# Reading a nanobody interface on lipoprotein LpqH

The surface covered by this nanobody was a face of the mycobacterial lipoprotein LpqH, built mostly from β-strands with loops at its margins. Charged side chains lay there among small polar and hydrophobic ones.

Target sequence: MKSTTTSTDASATHSDSLTLAGTAFPLHDVQCRDMGGAVIVTAKTQSGEGVTVDAAGGKLETLDFSAGGIAYFWEPTSTGGAPPPTLTRDGDNYTVTGKIKQLHDYTKLSDFTFRATCPR

Starting nanobody: QVQLQESGGGLVQAGGSLRLSCAVSGSLDSGYVMDWYRQAPGKQRELVASLFPRDLTEYADSVKGRFTITRDNAKNTVYLQMNSLKPEDTAVYYCHAGRLFALLGNSEYQYWGQGTQVTVSS

Here is the predicted structure of the unmutated complex.
């Protein structure tokens, strides 16, 4: 799936991306570790920063990434006051949306959307 | 401030066993993956075993079935049980903790131990 995600047809694309505070970061090197109902999805931005999504039984467990030189982290006990992000899975397609706080500043929340397709 | 300290290395005959320990001082959140690396003389450092959250594990092909990574949360310690040791396992073994987003060049979000020597004689 190699369509540009910024085109007028972006709603139909399955390009791997992280959008953070309105800025899109294309992702590459998506890898998925499936361990009996748990999955860990990893990917990289063009700068080599990483994104990690950890889910078990359809439930998001952690979300951990750096983009634009800023690190972000979510787990049920470290939320910055935001509601839990929403994880949606459609086959090999993972989407996580919500608000996430900065790792080093719990008061700074950003909107984000993570989208990745696990390779076969 | 986090520090990792390995112990349990030594000299062992081929076919033998050793257990390495990595004591973690300080607190790491669940975004960190705990790893063991090794480096033999003249070779690049290689990943041996990884322990993801909820005790999910991965192993290098060269050690799969012989090595087991585990953790004891009460002691804040990660272990590498090494069985059926071969001379090719001779190396300095390093404990590592890192966020996956940092493993490719950002030293701020990772920690290394100083290493412990394992020597397997034939």
């Amino acid at each position: 799936m190699k369509s540009t995600t910024t085109s007028t047809d972006a709603s139909a694309t399955h390009s791997d991306s992280l959008t953070l505070a309105g800025t899109a970061f294309p992702l590459h090197d998506v890898q998925c570790r499936d361990m009996g109902g748990a999955v860990i999805v990893t990917a990289k931005t063009q700068s080599g920063e990483g994104v990690t999504v950890d889910a078990a039984g359809g439930k998001l467990e952690t979300l951990d990434f750096s983009a634009g030189g800023i690190a972000y982290f979510w787990e049920p006990t470290s939320t910055g006051g935001a509601p839990p992000p929403t994880l949606t899975r459609d086959g090999d397609n993972y989407t996580v949306t919500g608000k996430i706080k900065q790792l080093h500043d719990y008061t700074k929340l950003s909107d984000f959307t993570f989208r990745a397709t696990c390779p076969r | 401030q986090v520090q990792l300290q390995e112990s349990g290395g030594g000299l062992v005959q081929a076919g033998g066993s050793l257990r390495l320990s990595c004591a973690v001082s300080g607190s790491l959140d669940s975004g960190y993956v705990m790893d063991w690396y090794r480096q033999a003389p003249g070779k690049q450092r290689e990943l041996v075993a990884s322990l993801f959250p909820r005790d999910l594990t991965e192993y290098a092909d060269s050690v799969k079935g012989r090595f087991t990574i585990t953790r004891d949360n009460a002691k804040n310690t990660v272990y590498l049980q090494m069985n059926s040791l071969k001379p090719e396992d001779t190396a300095v073994y390093y404990c590592h903790a890192g966020r996956l987003f940092a493993l490719l060049g950002n030293s701020e979000y990772q920690y290394w131990g100083q290493g412990t020597q394992v020597t397997v004689s034939s």

Both chains are numbered sequentially, without an antibody numbering scheme. All structures and outcomes were computed, not measured, by comparing predicted interfaces.

At the start, the binder's CDR2 lay over target R33, M35, I40 and D54. CDR3 covered the region around target G50, D64 and A71, while CDR1 reached target F73 and E75. Each mutant was compared with the parent sequence, the best design up to that point. Replacements always refer to the binder.

## 1. Mutant F52→W

F52→W, in CDR2, ranked better. Phenylalanine had rested against target R33 and I40. Tryptophan kept both and added M35, so its broader ring probably covered this patch more fully. Two contacts elsewhere lapsed and one appeared. W52 entered the parent sequence.

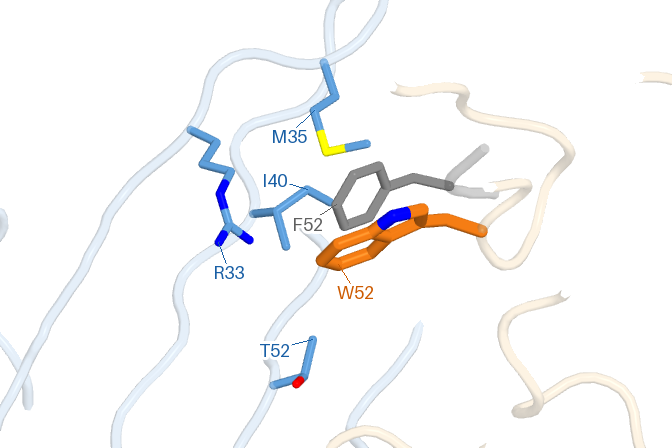
F52→W beside target R33, M35, I40 and T52, with the old side chain gray, the new one orange and target residues blue. Dashes in these pictures mark polar contacts in a single prediction; only those that persist from model to model count as bonds in the text.

## 2. Mutant R54→L + L100→R

R54→L + L100→R ranked worse and was dropped. In CDR2, leucine lay against target A38 and E61 but could not maintain arginine's salt bridge to target D54. In CDR3, position 100 only grazed target G50 and T52 with either side chain. The missing bridge was a plausible cause, though this pair could not establish it.

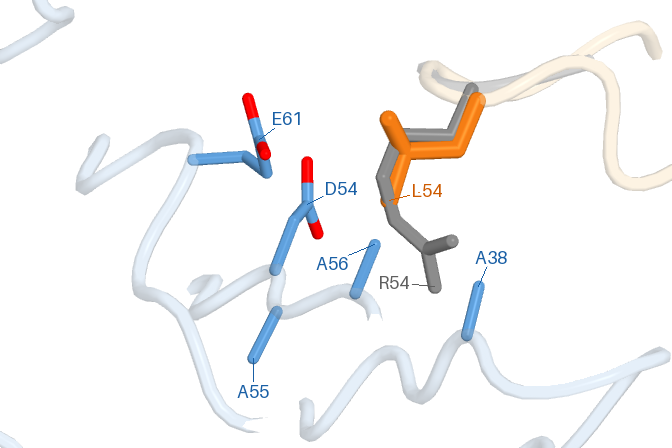
R54→L near target A38, D54 and E61, with the old binder overlaid on the new pose.

## 3. Mutant E58→K + L103→E

With E58→K + L103→E, the design ranked far worse, and the parent sequence stayed. Reversing the charge at CDR2 position 58 exchanged a salt bridge with target R33 for one with target D54. Binder L103, in CDR3, had touched target G48 and E49, whereas glutamate found no stable partner. The pose also changed, so neither replacement could be blamed alone.

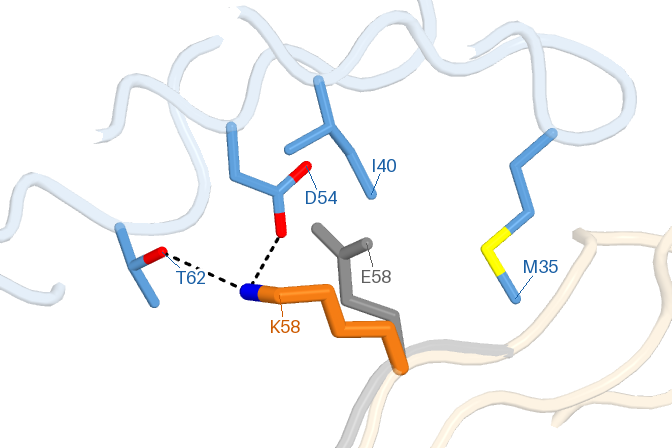
E58→K near target M35, I40 and D54, with the old binder overlaid on the new pose.

## 4. Mutant D29→W + Y109→F

D29→W + Y109→F ranked far worse and was discarded. Tryptophan in CDR1 gained contact with target F73. Phenylalanine in CDR3 stayed against target L103 and H104 and added A71, but lacked the hydroxyl for tyrosine's hydrogen bond to H104. Binder W52 also lost target R33. The added packing apparently did not compensate, and each replacement's share remained unknown.

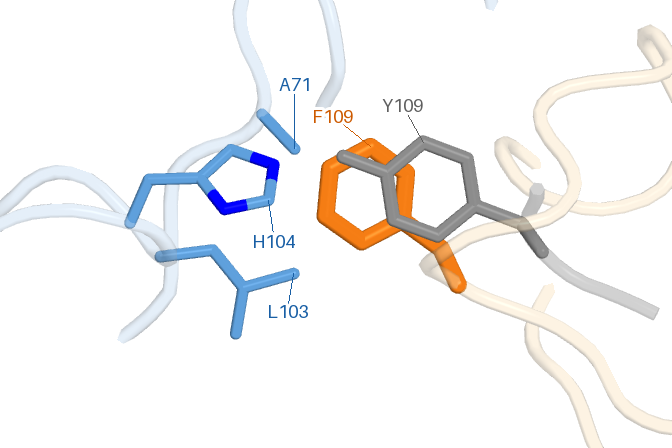
Y109→F beside target A71, L103 and H104.

## 5. Mutant L56→Y

L56→Y ranked worse, leaving the parent sequence unchanged. This CDR2 leucine had contacted target M35 and I40. Tyrosine kept M35 but traded I40 for A38, while binder W52 lost M35. In this setting, the larger ring may have disturbed the packing that the two binder residues shared.

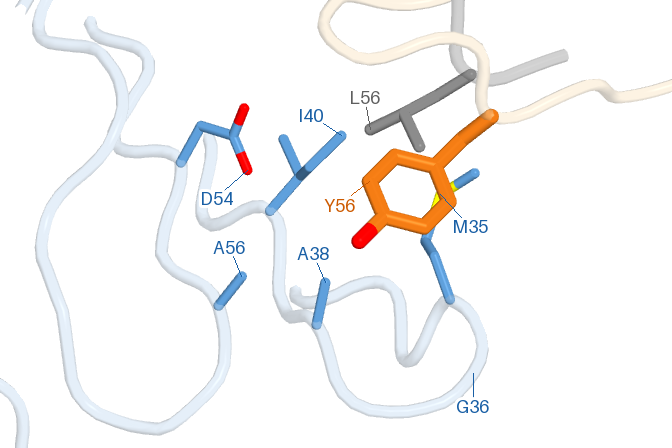
L56→Y among target M35, A38 and I40.

## 6. Mutant W52→M + F101→S

The pair W52→M + F101→S ranked about the same and was not adopted. Methionine held none of tryptophan's contacts steadily. In CDR3, F101 had spread across target G50, D64, F65, S66, A71 and L103. Serine covered less, but retained the backbone hydrogen bond to G50 and added hydrogen bonds to D64 and S66. These polar contacts may have offset the lost packing.

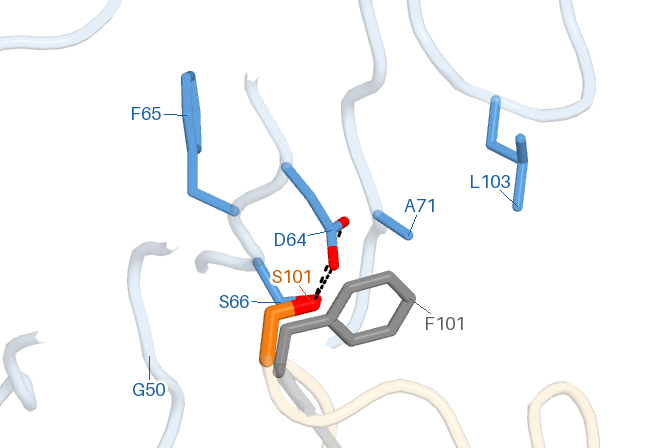
F101→S near target G50, D64, F65 and S66.

## 7. Mutant R99→H

R99→H, in CDR3, ranked far worse and was rejected. Arginine had formed a salt bridge with target D64 and leaned on target L103. Histidine, shorter and usually neutral, hardly reached either. The site therefore seemed to need length and positive charge, although two contacts elsewhere also disappeared.

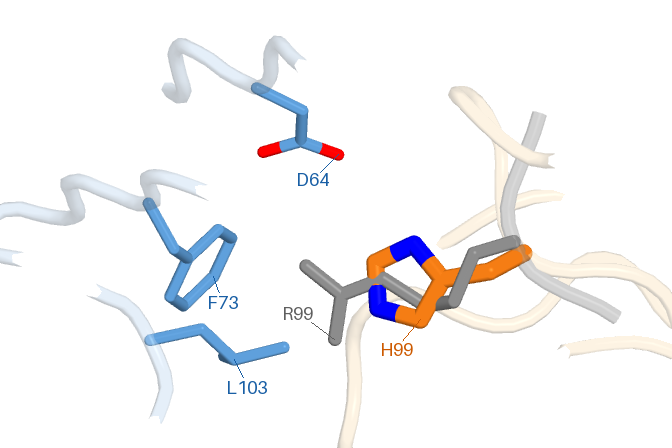
R99→H near target D64, F73 and L103.

## 8. Mutant L56→W + F101→T

L56→W + F101→T ranked worse than the parent sequence, which was retained. Tryptophan kept target M35 but lost I40. Threonine hydrogen-bonded to target G50, D64 and S66, yet gave up packing against F65, A71 and L103. Both positions touched fewer target residues, and either could have caused the decline.

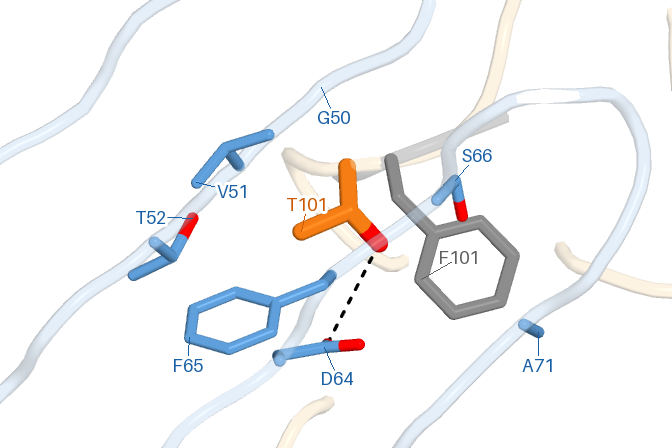
F101→T near target G50, D64, F65 and S66.

## 9. Mutant F101→L

On its own, F101→L ranked worse and was set aside. Of phenylalanine's partners, leucine retained only target D64 and S66, and the backbone hydrogen bond to G50 vanished. It offered neither a ring's broad face nor a polar group, which probably explained the result.

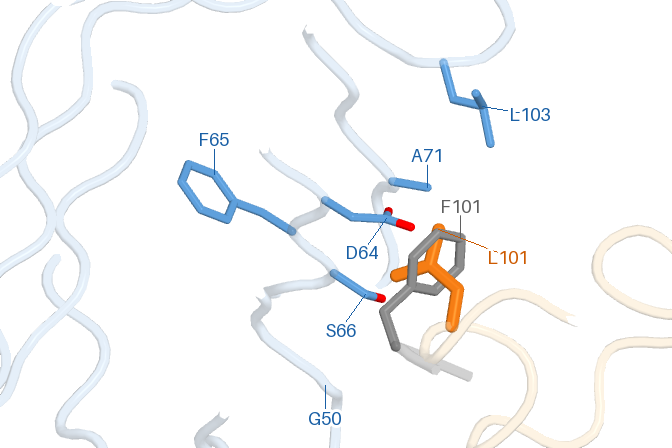
F101→L beside target G50, D64, S66 and A71.

## 10. Mutant F101→I

F101→I ranked worse, so phenylalanine remained. Isoleucine lay against target G50, D64, F65 and S66, but missed A71 and L103 and lost the backbone hydrogen bond. Together with leucine, it suggested that hydrophobicity alone was insufficient here.

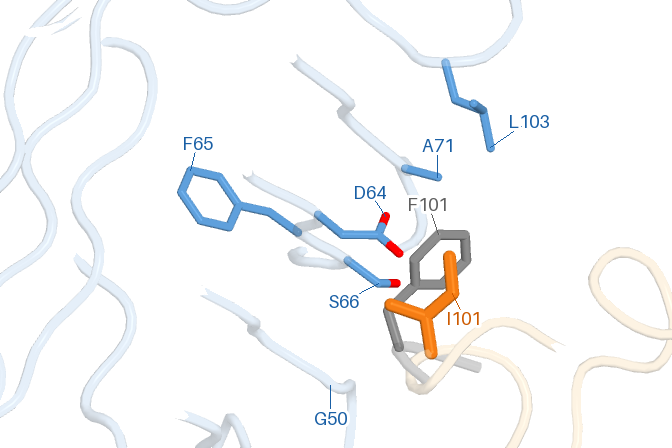
F101→I among target G50, D64, F65 and S66.

## 11. Mutant R54→L

Made alone, R54→L ranked worse and was not kept. Leucine still touched target E61, but the salt bridge to target D54 was gone, as were several contacts elsewhere. A hydrocarbon seemed a poor substitute beside two acidic residues. This replacement could thus have accounted for mutant 2 without L100→R.

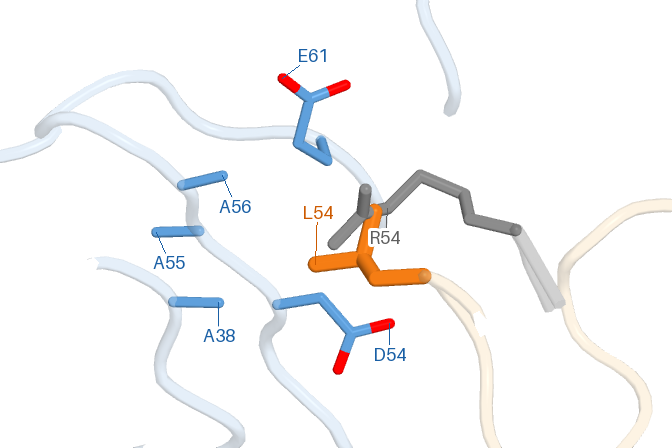
R54→L near target D54, A56 and E61.

## 12. Mutant R54→N

For R54→N the ranking was far worse, and the parent sequence stood. The complex could not be placed reliably, so no new contacts could be read. Asparagine presumably lacked the reach and charge that had let arginine pair with target D54.

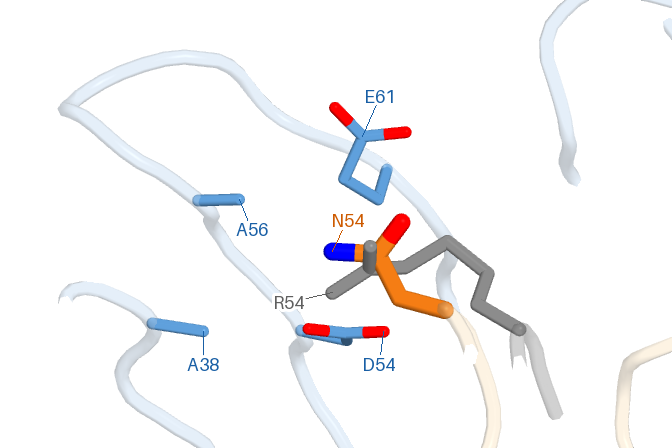
R54→N with target A38, D54, A56 and E61.

## 13. Mutant L56→Y + L100→H

L56→Y + L100→H ranked better and became the parent sequence. Tyrosine now lay against target R33 and M35. Histidine contacted target T42, where leucine had only brushed G50 and T52. Binder W52 also reached T42, and binder S30 gained a hydrogen bond to target T62.

Since L56→Y alone had ranked worse, H100 made the difference in this background, perhaps by shifting how the loops sat. Whether it needed Y56 was untested.

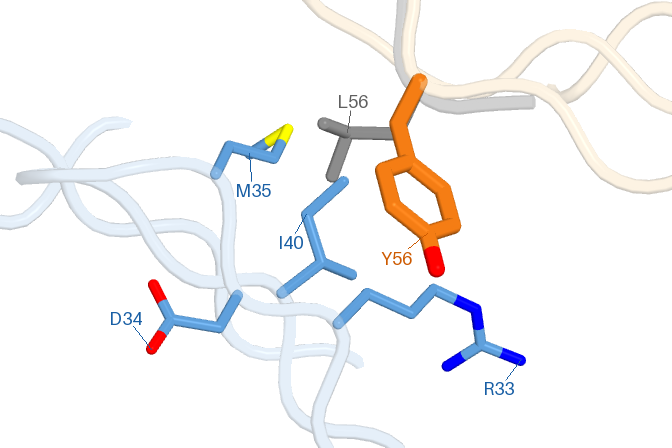
L56→Y near target R33, M35 and I40, with the old binder overlaid on the new pose.

## 14. Mutant R54→E

R54→E ranked far worse and was abandoned. In the new parent sequence, arginine had bridged to target D54 and hydrogen-bonded to the backbone of A55. Glutamate lost both interactions and put a negative charge near target E61. Repulsion probably compounded the loss of the bridge.

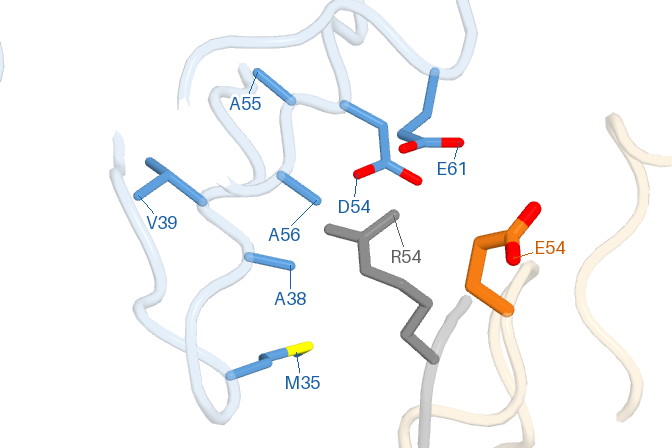
R54→E near target D54, A55 and E61.

## 15. Mutant F101→W + L103→A

Combining F101→W + L103→A gave a mutant that ranked better, and both replacements were carried forward. Tryptophan preserved the packing on target G50, D64, F65, S66 and A71. It lost the backbone hydrogen bond to G50 but gained a hydrogen bond to D64. Alanine gave up leucine's contact with target G48. A ring with a polar NH plausibly suited this site, though neither replacement was tested separately.

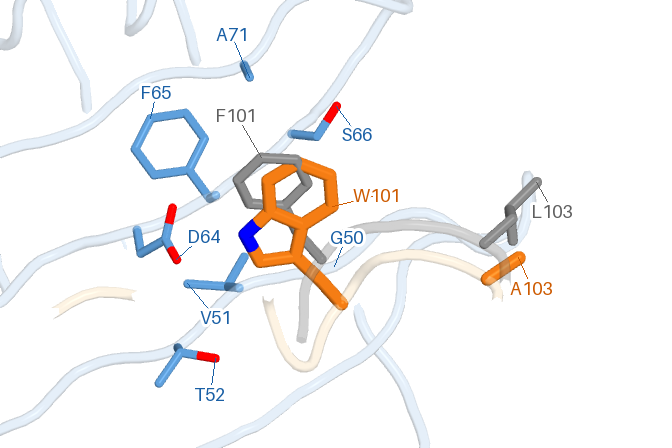
F101→W and L103→A, with target G50, D64, F65, S66 and A71.

## 16. Mutant G31→D

G31→D, in CDR1, ranked far worse and was left out. Glycine had made only glancing contact with target T62, D64 and F73. Aspartate pressed against D64 and F73, bringing like charges together, and binder S30 lost its hydrogen bond to T62. Repulsion and crowding were both likely contributors.

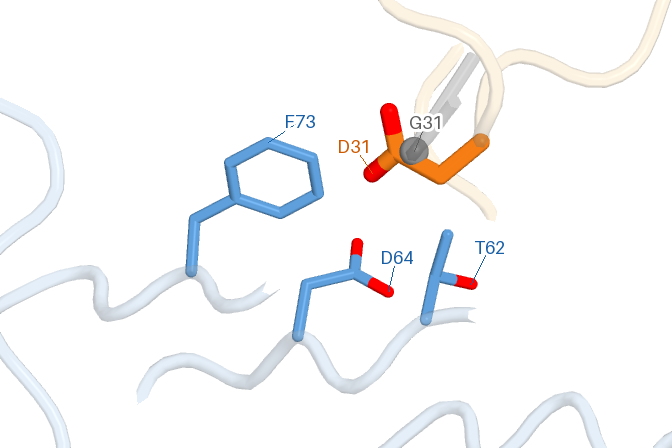
G31→D near target T62, D64 and F73.

## What the predictions favored on LpqH

Mutant 15 was the best design overall, carrying F52→W + L56→Y + L100→H + F101→W + L103→A. It ranked far better than the start, with a confidently predicted interface.

Final nanobody: QVQLQESGGGLVQAGGSLRLSCAVSGSLDSGYVMDWYRQAPGKQRELVASLWPRDYTEYADSVKGRFTITRDNAKNTVYLQMNSLKPEDTAVYYCHAGRHWAALGNSEYQYWGQGTQVTVSS

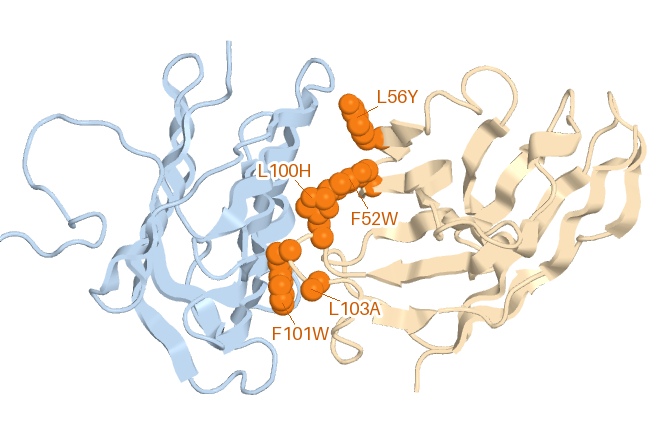
The final complex, with the target pale blue, the binder pale orange and side chains that differ from the start as orange spheres.

The predictions most clearly favored long, positive side chains facing the target's acids: binder R54 against target D54, and binder R99 against target D64. Binder E58 supplied the opposite pairing with target R33, although its importance was never isolated.

Around these bridges, the best design used aromatic rings. Binder W52 covered target R33, I40 and T42, binder Y56 with H100 spanned target R33, M35 and T42, and binder Y109 rested on target A71 and L103. Position 101 appeared to suit a broad ring, perhaps best with a hydrogen bond donor for target D64, though serine was tolerated in one pair.

The predictions argued against acidic residues at binder positions 31 and 54, against giving up either arginine, against leucine or isoleucine at 101, and against tyrosine at 56 without its accompanying histidine.